Mutations in a minibinder against a Haladaptatus luciferase domain-containing protein

The target is a luciferase domain-containing protein from Haladaptatus.

Target sequence: MTAEIDALVADVSEWDGVEIGEHRFGGTEFTLGPREIGHVHEWGILDIAFPRRVRDELVAAGRTEPHHIYPESGWTTFHVGDSDDVADARWLLRLSYLSHATAMANTAAGEDALSDLDVDAELDALDPSDELRALL

Starting minibinder sequence: SLSPEEFYQEMKEYLERMFEANEDDDGDDGEDVAVRRAHLDRLFGELRKEFEKDPEKFHRKYRYKL

Co-folded model of the target and the binder:
Amino acid sequence: MTAEIDALVADVSEWDGVEIGEHRFGGTEFTLGPREIGHVHEWGILDIAFPRRVRDELVAAGRTEPHHIYPESGWTTFHVGDSDDVADARWLLRLSYLSHATAMANTAAGEDALSDLDVDAELDALDPSDELRALL
Amino acid sequence: SLSPEEFYQEMKEYLERMFEANEDDDGDDGEDVAVRRAHLDRLFGELRKEFEKDPEKFHRKYRYKL
């Protein structure tokens, strides 16, 4: 399982504006400026931040689960059990990343870090449901 | 190096940050904010009870889960 987590971390670390670091409860934390996108533990617990309405739709669609400690939040928990889960983990992290990037759009840091990011093209590539697209 | 009490306080602080991030992203409804605060406070009460029963077990259970 560690190889799958390492591959995910390596992929996400290349995203424009994303920094990786040590998560204070263990594992690897992904940030976009002051915003935490999420963090992953080496045994496959992946916690990802979303606006609550996006979280609600993702959970209703079965794409991820409510956060395993704070289920009323907009955070979700996705379990990376094998290599088949890596693509779904990446999809979820990319969606969160776009949500954070959109929220940062009017900041100098966001403009500098994300000037080449075409959010509409990225959403087309992710092909989210009509319900999710309307919330982003 | 963190004592169990220090870990509990770190966990509580992080959960508070999760609450605050949602308030920044989801727009504001005063009644909705109060409901969400009540949910977090209830979670804190439950976690505190679990912690007080066995702080070392609490630390082992949650240390790498958040």

Every structure and effect reported here rests on computational prediction of the interface, not on measurement.

The first design, Phe19Ile + Lys65Asn, is predicted to impair binding, so the starting sequence remains the running best. In helix 1, Ile19 still meets target Tyr70, and in the C-terminal tail, Asn65 keeps the backbone hydrogen bond to target His68. However, binder Leu15 and Met18 both lose Tyr70, suggesting that the smaller, branched isoleucine may disturb the packing around that ring.

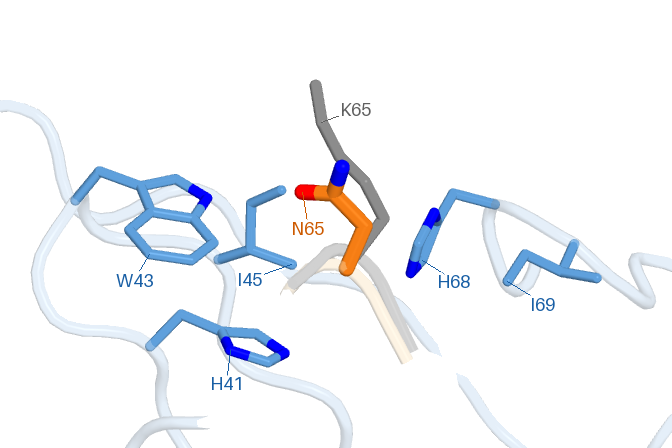
Lys65Asn, with the old side chain in gray, the new one in orange, and target His41, Trp43, Ile45, His68 and Ile69 in blue. Each close-up shows one of several predicted models, with close polar atoms joined by dashes; some don't hold up in repeat predictions, and the text doesn't count them.

Glu10Thr + Arg36Lys is predicted to be neutral and is not kept. In helix 1, Thr10 gives up a salt bridge to target Arg24 but lies against Arg24 and Phe25. In helix 2, Lys36 leaves target Arg52, removing both packing and a close approach of positive charges. These contacts may matter little, or their effects may cancel.

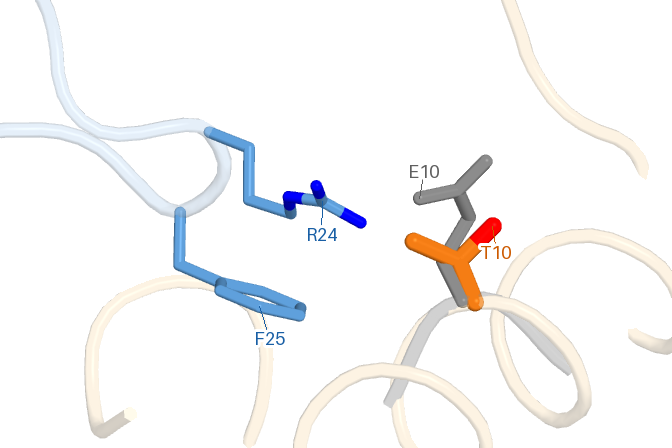
Glu10Thr beside target Arg24 and Phe25.

Tyr64Phe + Leu66Glu brings a large predicted loss. Leu66, the binder's terminal residue, rests on target Phe25 and Ile69 and makes backbone hydrogen bonds to His23 and His41, whereas Glu66 holds no lasting contact. Phe64 touches target Phe25, Trp43 and His68 but loses its backbone bond to His41, and the binder shifts position. A carboxylate probably suits the leucine's hydrophobic site poorly, although neither mutation is tested alone.

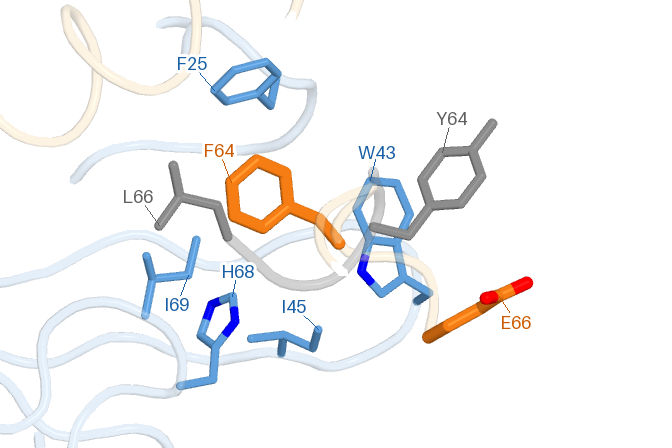
Tyr64Phe + Leu66Glu near target Phe25, Trp43, His68 and Ile69, with the old binder overlaid on the new pose.

Glu10Arg + Glu13Pro is expected to hurt. Both helix 1 glutamates form salt bridges with target Arg24. After mutation, Arg10 retains only target Phe25, and Pro13 has no stable partner. Losing both bridges is one plausible cause, and proline's tendency to disrupt a helix is another.

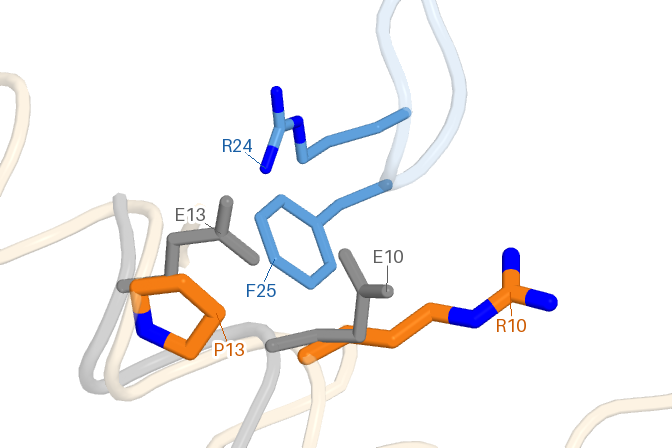
Glu10Arg + Glu13Pro with target Arg24 and Phe25.

Asp26Gln + Lys65Leu leaves predicted binding about the same and is not adopted. Asp26, in helix 1, engages target Arg52 through packing, a salt bridge and a hydrogen bond to its backbone, while Gln26 only grazes that region. Leu65 keeps the backbone bond to target His68 and adds packing there, which may offset what is lost at Arg52.

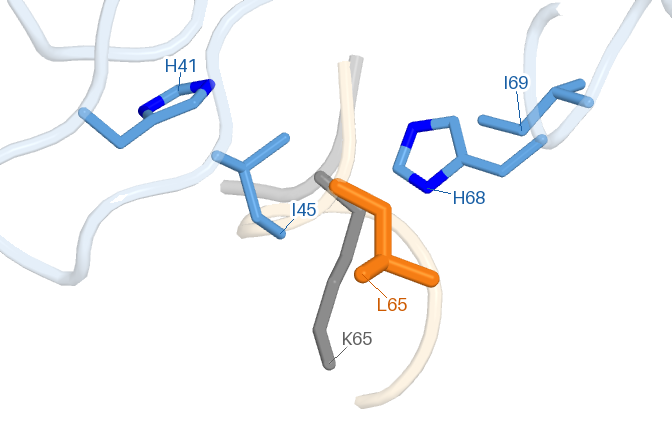
Lys65Leu near target His41, Ile45, His68 and Ile69.

Asp32Trp + Leu40Ile is predicted to be strongly deleterious. Both positions lie in helix 2. Trp32 lies against target Arg52, which the aspartate scarcely reaches, and Ile40 retains target Tyr70, while binder Leu15 moves from Tyr70 to target Ile69. These modest changes do not explain the size of the loss.

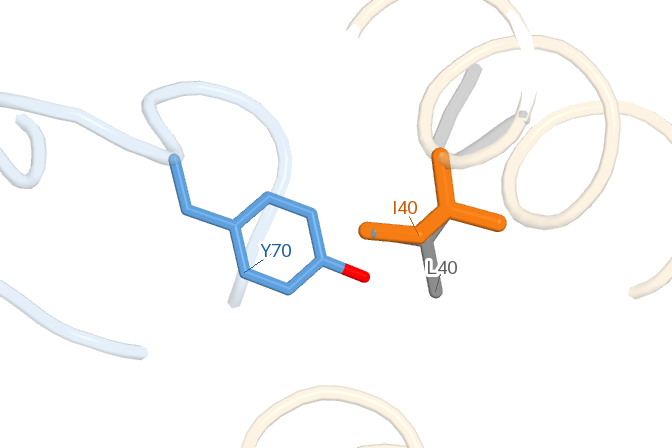
Leu40Ile beside target Tyr70.

Little change in binding is predicted for Glu13Asp + Tyr14Glu, and the running best stands. In helix 1, Tyr14 contacts target His23, Arg24 and Phe25 and hydrogen bonds to target Glu36 and His39. Glu14 keeps only the Phe25 packing and brings its negative charge near Glu36, while the shorter Asp13 loses the Arg24 salt bridge. It is unclear why this is tolerated, though new contacts from binder Leu15 and Tyr64 to target Ile69 and Trp43, respectively, may compensate.

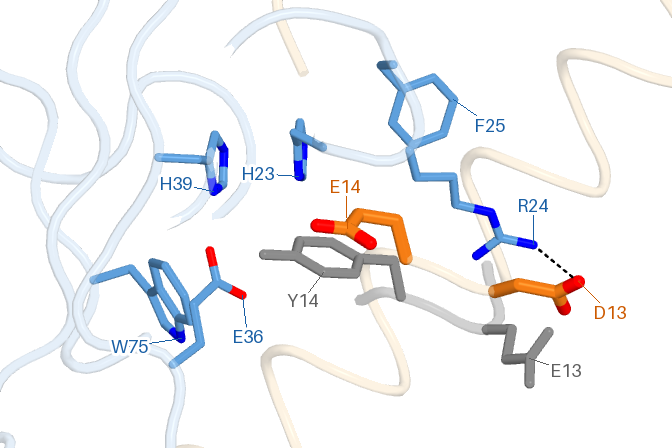
Glu13Asp + Tyr14Glu among target His23, Arg24, Phe25, Glu36 and His39.

Asn22Tyr + Arg36Asn gives a predicted loss. Asn22, in helix 1, hydrogen bonds to the target backbone at Phe50 and Gly74. Tyr22 instead bonds to the target's Ala49 backbone and His100, and spreads over Phe50, Pro51 and Trp75. Asn36 stays against target Arg52 without the charge repulsion. The broader contact brings no net benefit, perhaps because a small amide fits the target backbone better.

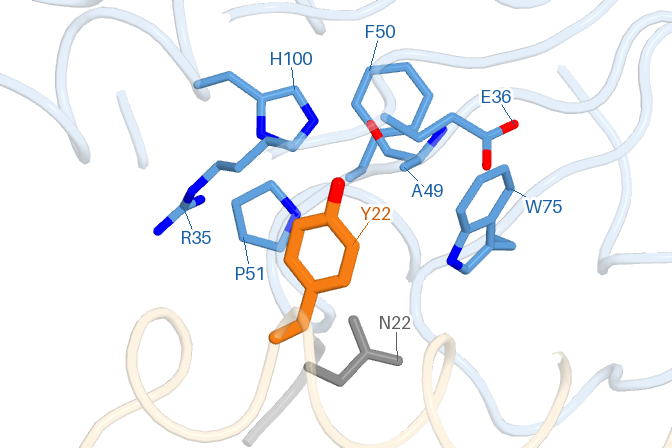
Asn22Tyr with target Ala49, Phe50, Pro51, Trp75 and His100.

Leu15Val + Lys65Phe is predicted to impair binding. Val15 still reaches target Tyr70 from helix 1, and Phe65 adds contact with target Trp43 and Ile45 while keeping the backbone bond to His68. The contacts offer no clear cause, although valine is smaller than leucine and less suited to a helix.

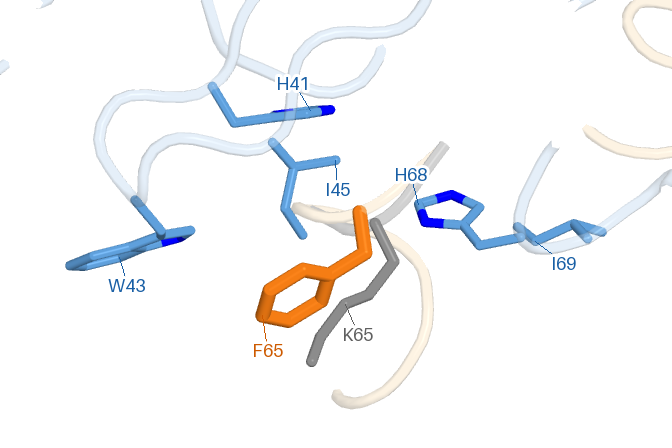
Lys65Phe near target His41, Trp43, Ile45 and His68.

Leu43Phe + Tyr64Val is expected to hurt. In helix 2, Phe43 touches target Ile69 as well as Tyr70, but binder Leu15 and Met18 lose Tyr70. Val64 stays on target Trp43 without the backbone bond to His41. Crowding around Tyr70 and a looser tail could each contribute.

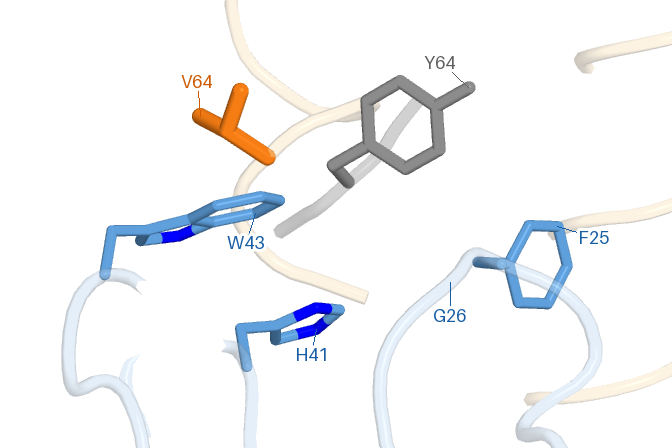
Tyr64Val with target Phe25, Gly26, His41 and Trp43.

Tyr64Asn + Lys65Thr is predicted to improve binding and becomes the running best. Asn64 keeps the backbone hydrogen bond to target His41, with less consistent packing on Trp43. Thr65 retains the backbone bond to target His68 and adds one to His41. Smaller polar residues may let the tail's backbone settle against these histidines, but the gain belongs to the pair.

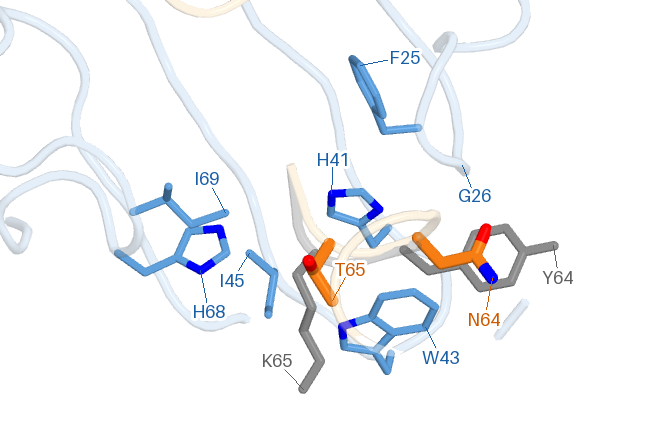
Tyr64Asn + Lys65Thr near target Phe25, His41, Trp43 and His68.

On this new background, Phe7Thr + Arg42Gln is predicted to be deleterious. Phe7, in helix 1, lies against target Phe25, and Thr7 loses that contact. Position 42, in helix 2, has no settled target partner before or after. Binder Leu2 and Glu10 now touch Phe25, while Tyr14 loses both Phe25 and target Glu36. This rearrangement suggests that the Phe7 ring helps organize the patch.

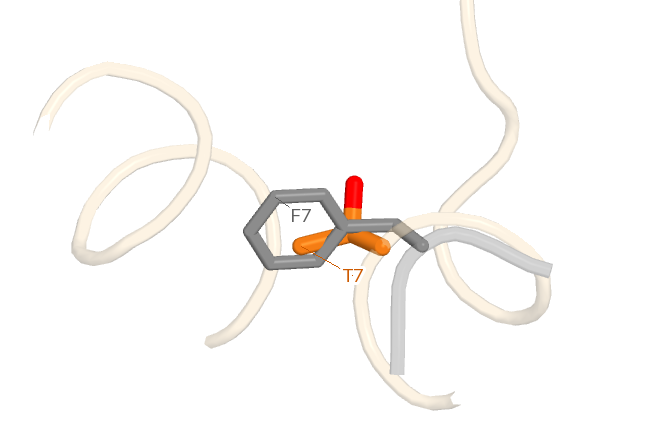
Phe7Thr, with the old binder overlaid on the new pose and no target residue close enough to be drawn.

A large predicted loss follows from Arg36Asp + Leu66Phe. Asp36 replaces repulsion with a salt bridge to target Arg52, but binder Asp32 loses its own bridge to that arginine, and Asn22 loses its packing there. Phe66 keeps target Phe25 and Ile69 and adds His67, while one of its backbone bonds moves from target His39 to His41, which binder Thr65 releases. The bulkier ring may misalign the tail, and the new salt bridge may merely replace an existing one.

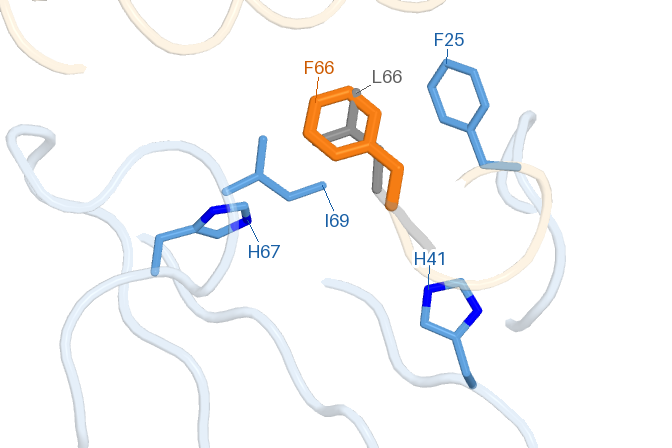
Leu66Phe among target Phe25, His41, His67 and Ile69.

Leu2Val + Leu40Arg is predicted to impair binding. Near the N-terminus, Val2 only brushes target Arg24, where leucine has no regular contact. Arg40 meets target Tyr70 just as Leu40 does. The contacts change little, but placing a charge in the hydrophobic cluster around Tyr70 is a plausible cost.

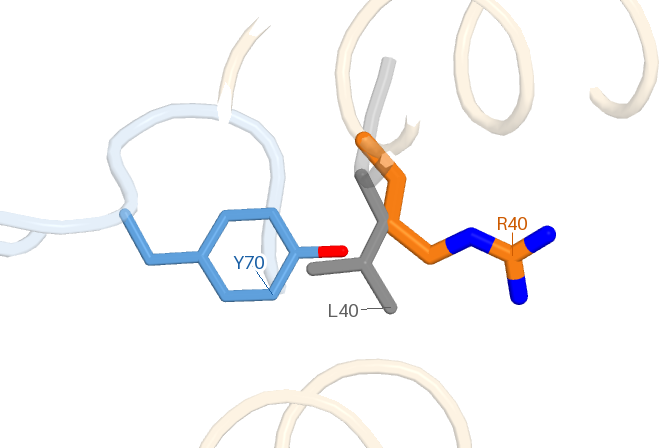
Leu40Arg beside target Tyr70.

Ala21Glu + Arg36His yields a predicted gain, and both mutations join the running best. His36 keeps the packing on target Arg52 and exchanges the like-charge approach for a hydrogen bond. In helix 1, Glu21 makes only glancing contact with target Arg35 and His100, which alanine does not engage. Binder Glu23 takes over from Asp32 in bridging to Arg52, and Asn22 regains its bond to the target Phe50 backbone. A better polar network around Arg52 is a likely explanation, although the mutations are not separated.

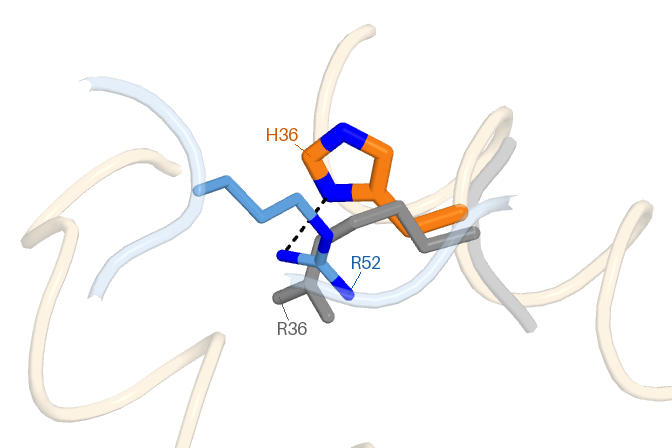
Arg36His beside target Arg52.

Against this running best, Tyr14Val + Arg63Gln is expected to hurt. Val14 touches target Arg24 and Phe25 but lacks the tyrosine's packing on His23 and hydrogen bond to Glu36. Position 63, in helix 3, remains at the fringe of target Phe25 and Gly26. The contacts point toward position 14, though the earlier neutral design containing Glu14 argues against a strict need for tyrosine.

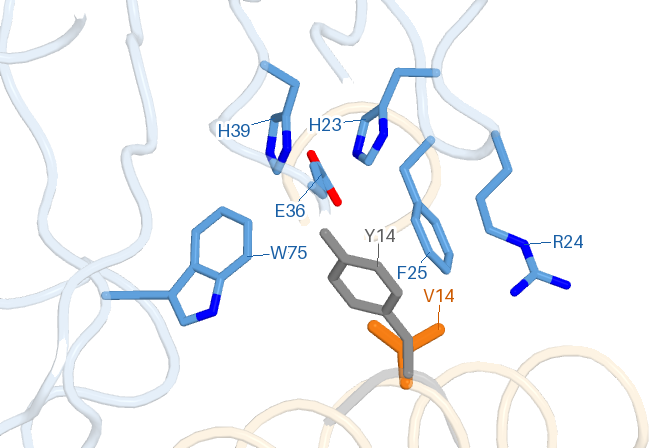
Tyr14Val among target His23, Arg24, Phe25 and Glu36.

Tyr14Phe + Asn64Tyr is predicted to be deleterious. Phe14 lies against target His23, Phe25 and His39 but has no hydroxyl to bond with Glu36. Tyr64 keeps the backbone bond to target His41 and loses the Trp43 contact that Asn64 makes in the running best. Either the missing hydroxyl or the partial reversal of the earlier tail change could be responsible.

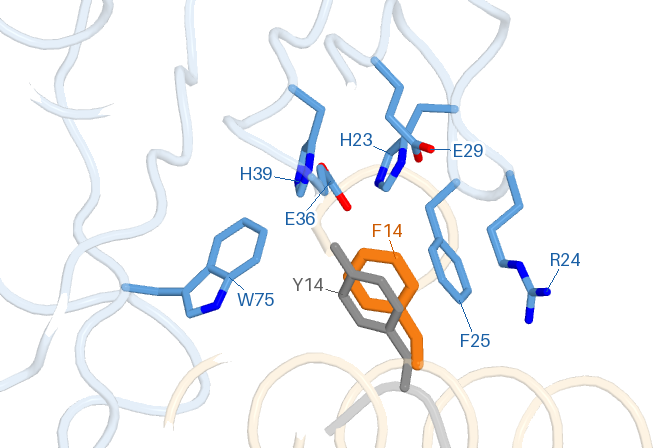
Tyr14Phe among target His23, Phe25, Glu36 and His39.

The best design overall carries Ala21Glu + Arg36His + Tyr64Asn + Lys65Thr. It shows a large predicted gain over the start, and its interface is modelled with confidence.

Final sequence: SLSPEEFYQEMKEYLERMFEENEDDDGDDGEDVAVHRAHLDRLFGELRKEFEKDPEKFHRKYRNTL

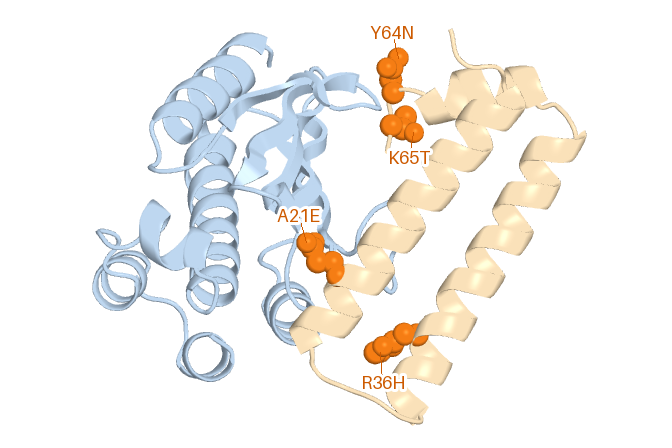
The final complex, with the target in pale blue, the binder in pale orange and the side chains that differ from the start as orange spheres.

The predictions favor a binder that covers the target's hydrophobic loop residues with well-fitted nonpolar side chains. Binder Leu15, Met18, Phe19, Leu40 and Leu43 surround target Tyr70. Binder Met11, Tyr62 and Leu66 cover target Ile69, and binder Phe7, Tyr14 and Leu66 meet target Phe25, with Tyr14 also bonding to target Glu36. Around target Arg52, the favored arrangement is polar and acidic, combining binder Asn22, Glu23, Asp26 and His36, while binder Glu10 and Asp25 pair with target Arg24 and Arg35. The tail fares best with small polar residues at 64 and 65 and leucine at 66, its backbone bonding to the target's histidines.

Because all mutations come in pairs, warnings about single positions are inferences. The predictions disfavor charge at binder positions 40 and 66, larger rings at 22, 32, 43 and 66, beta-branched replacements around target Tyr70, loss of the Phe7 ring, and proline in helix 1. Added contacts alone do not reliably improve predicted binding, particularly when they displace existing packing or backbone hydrogen bonds.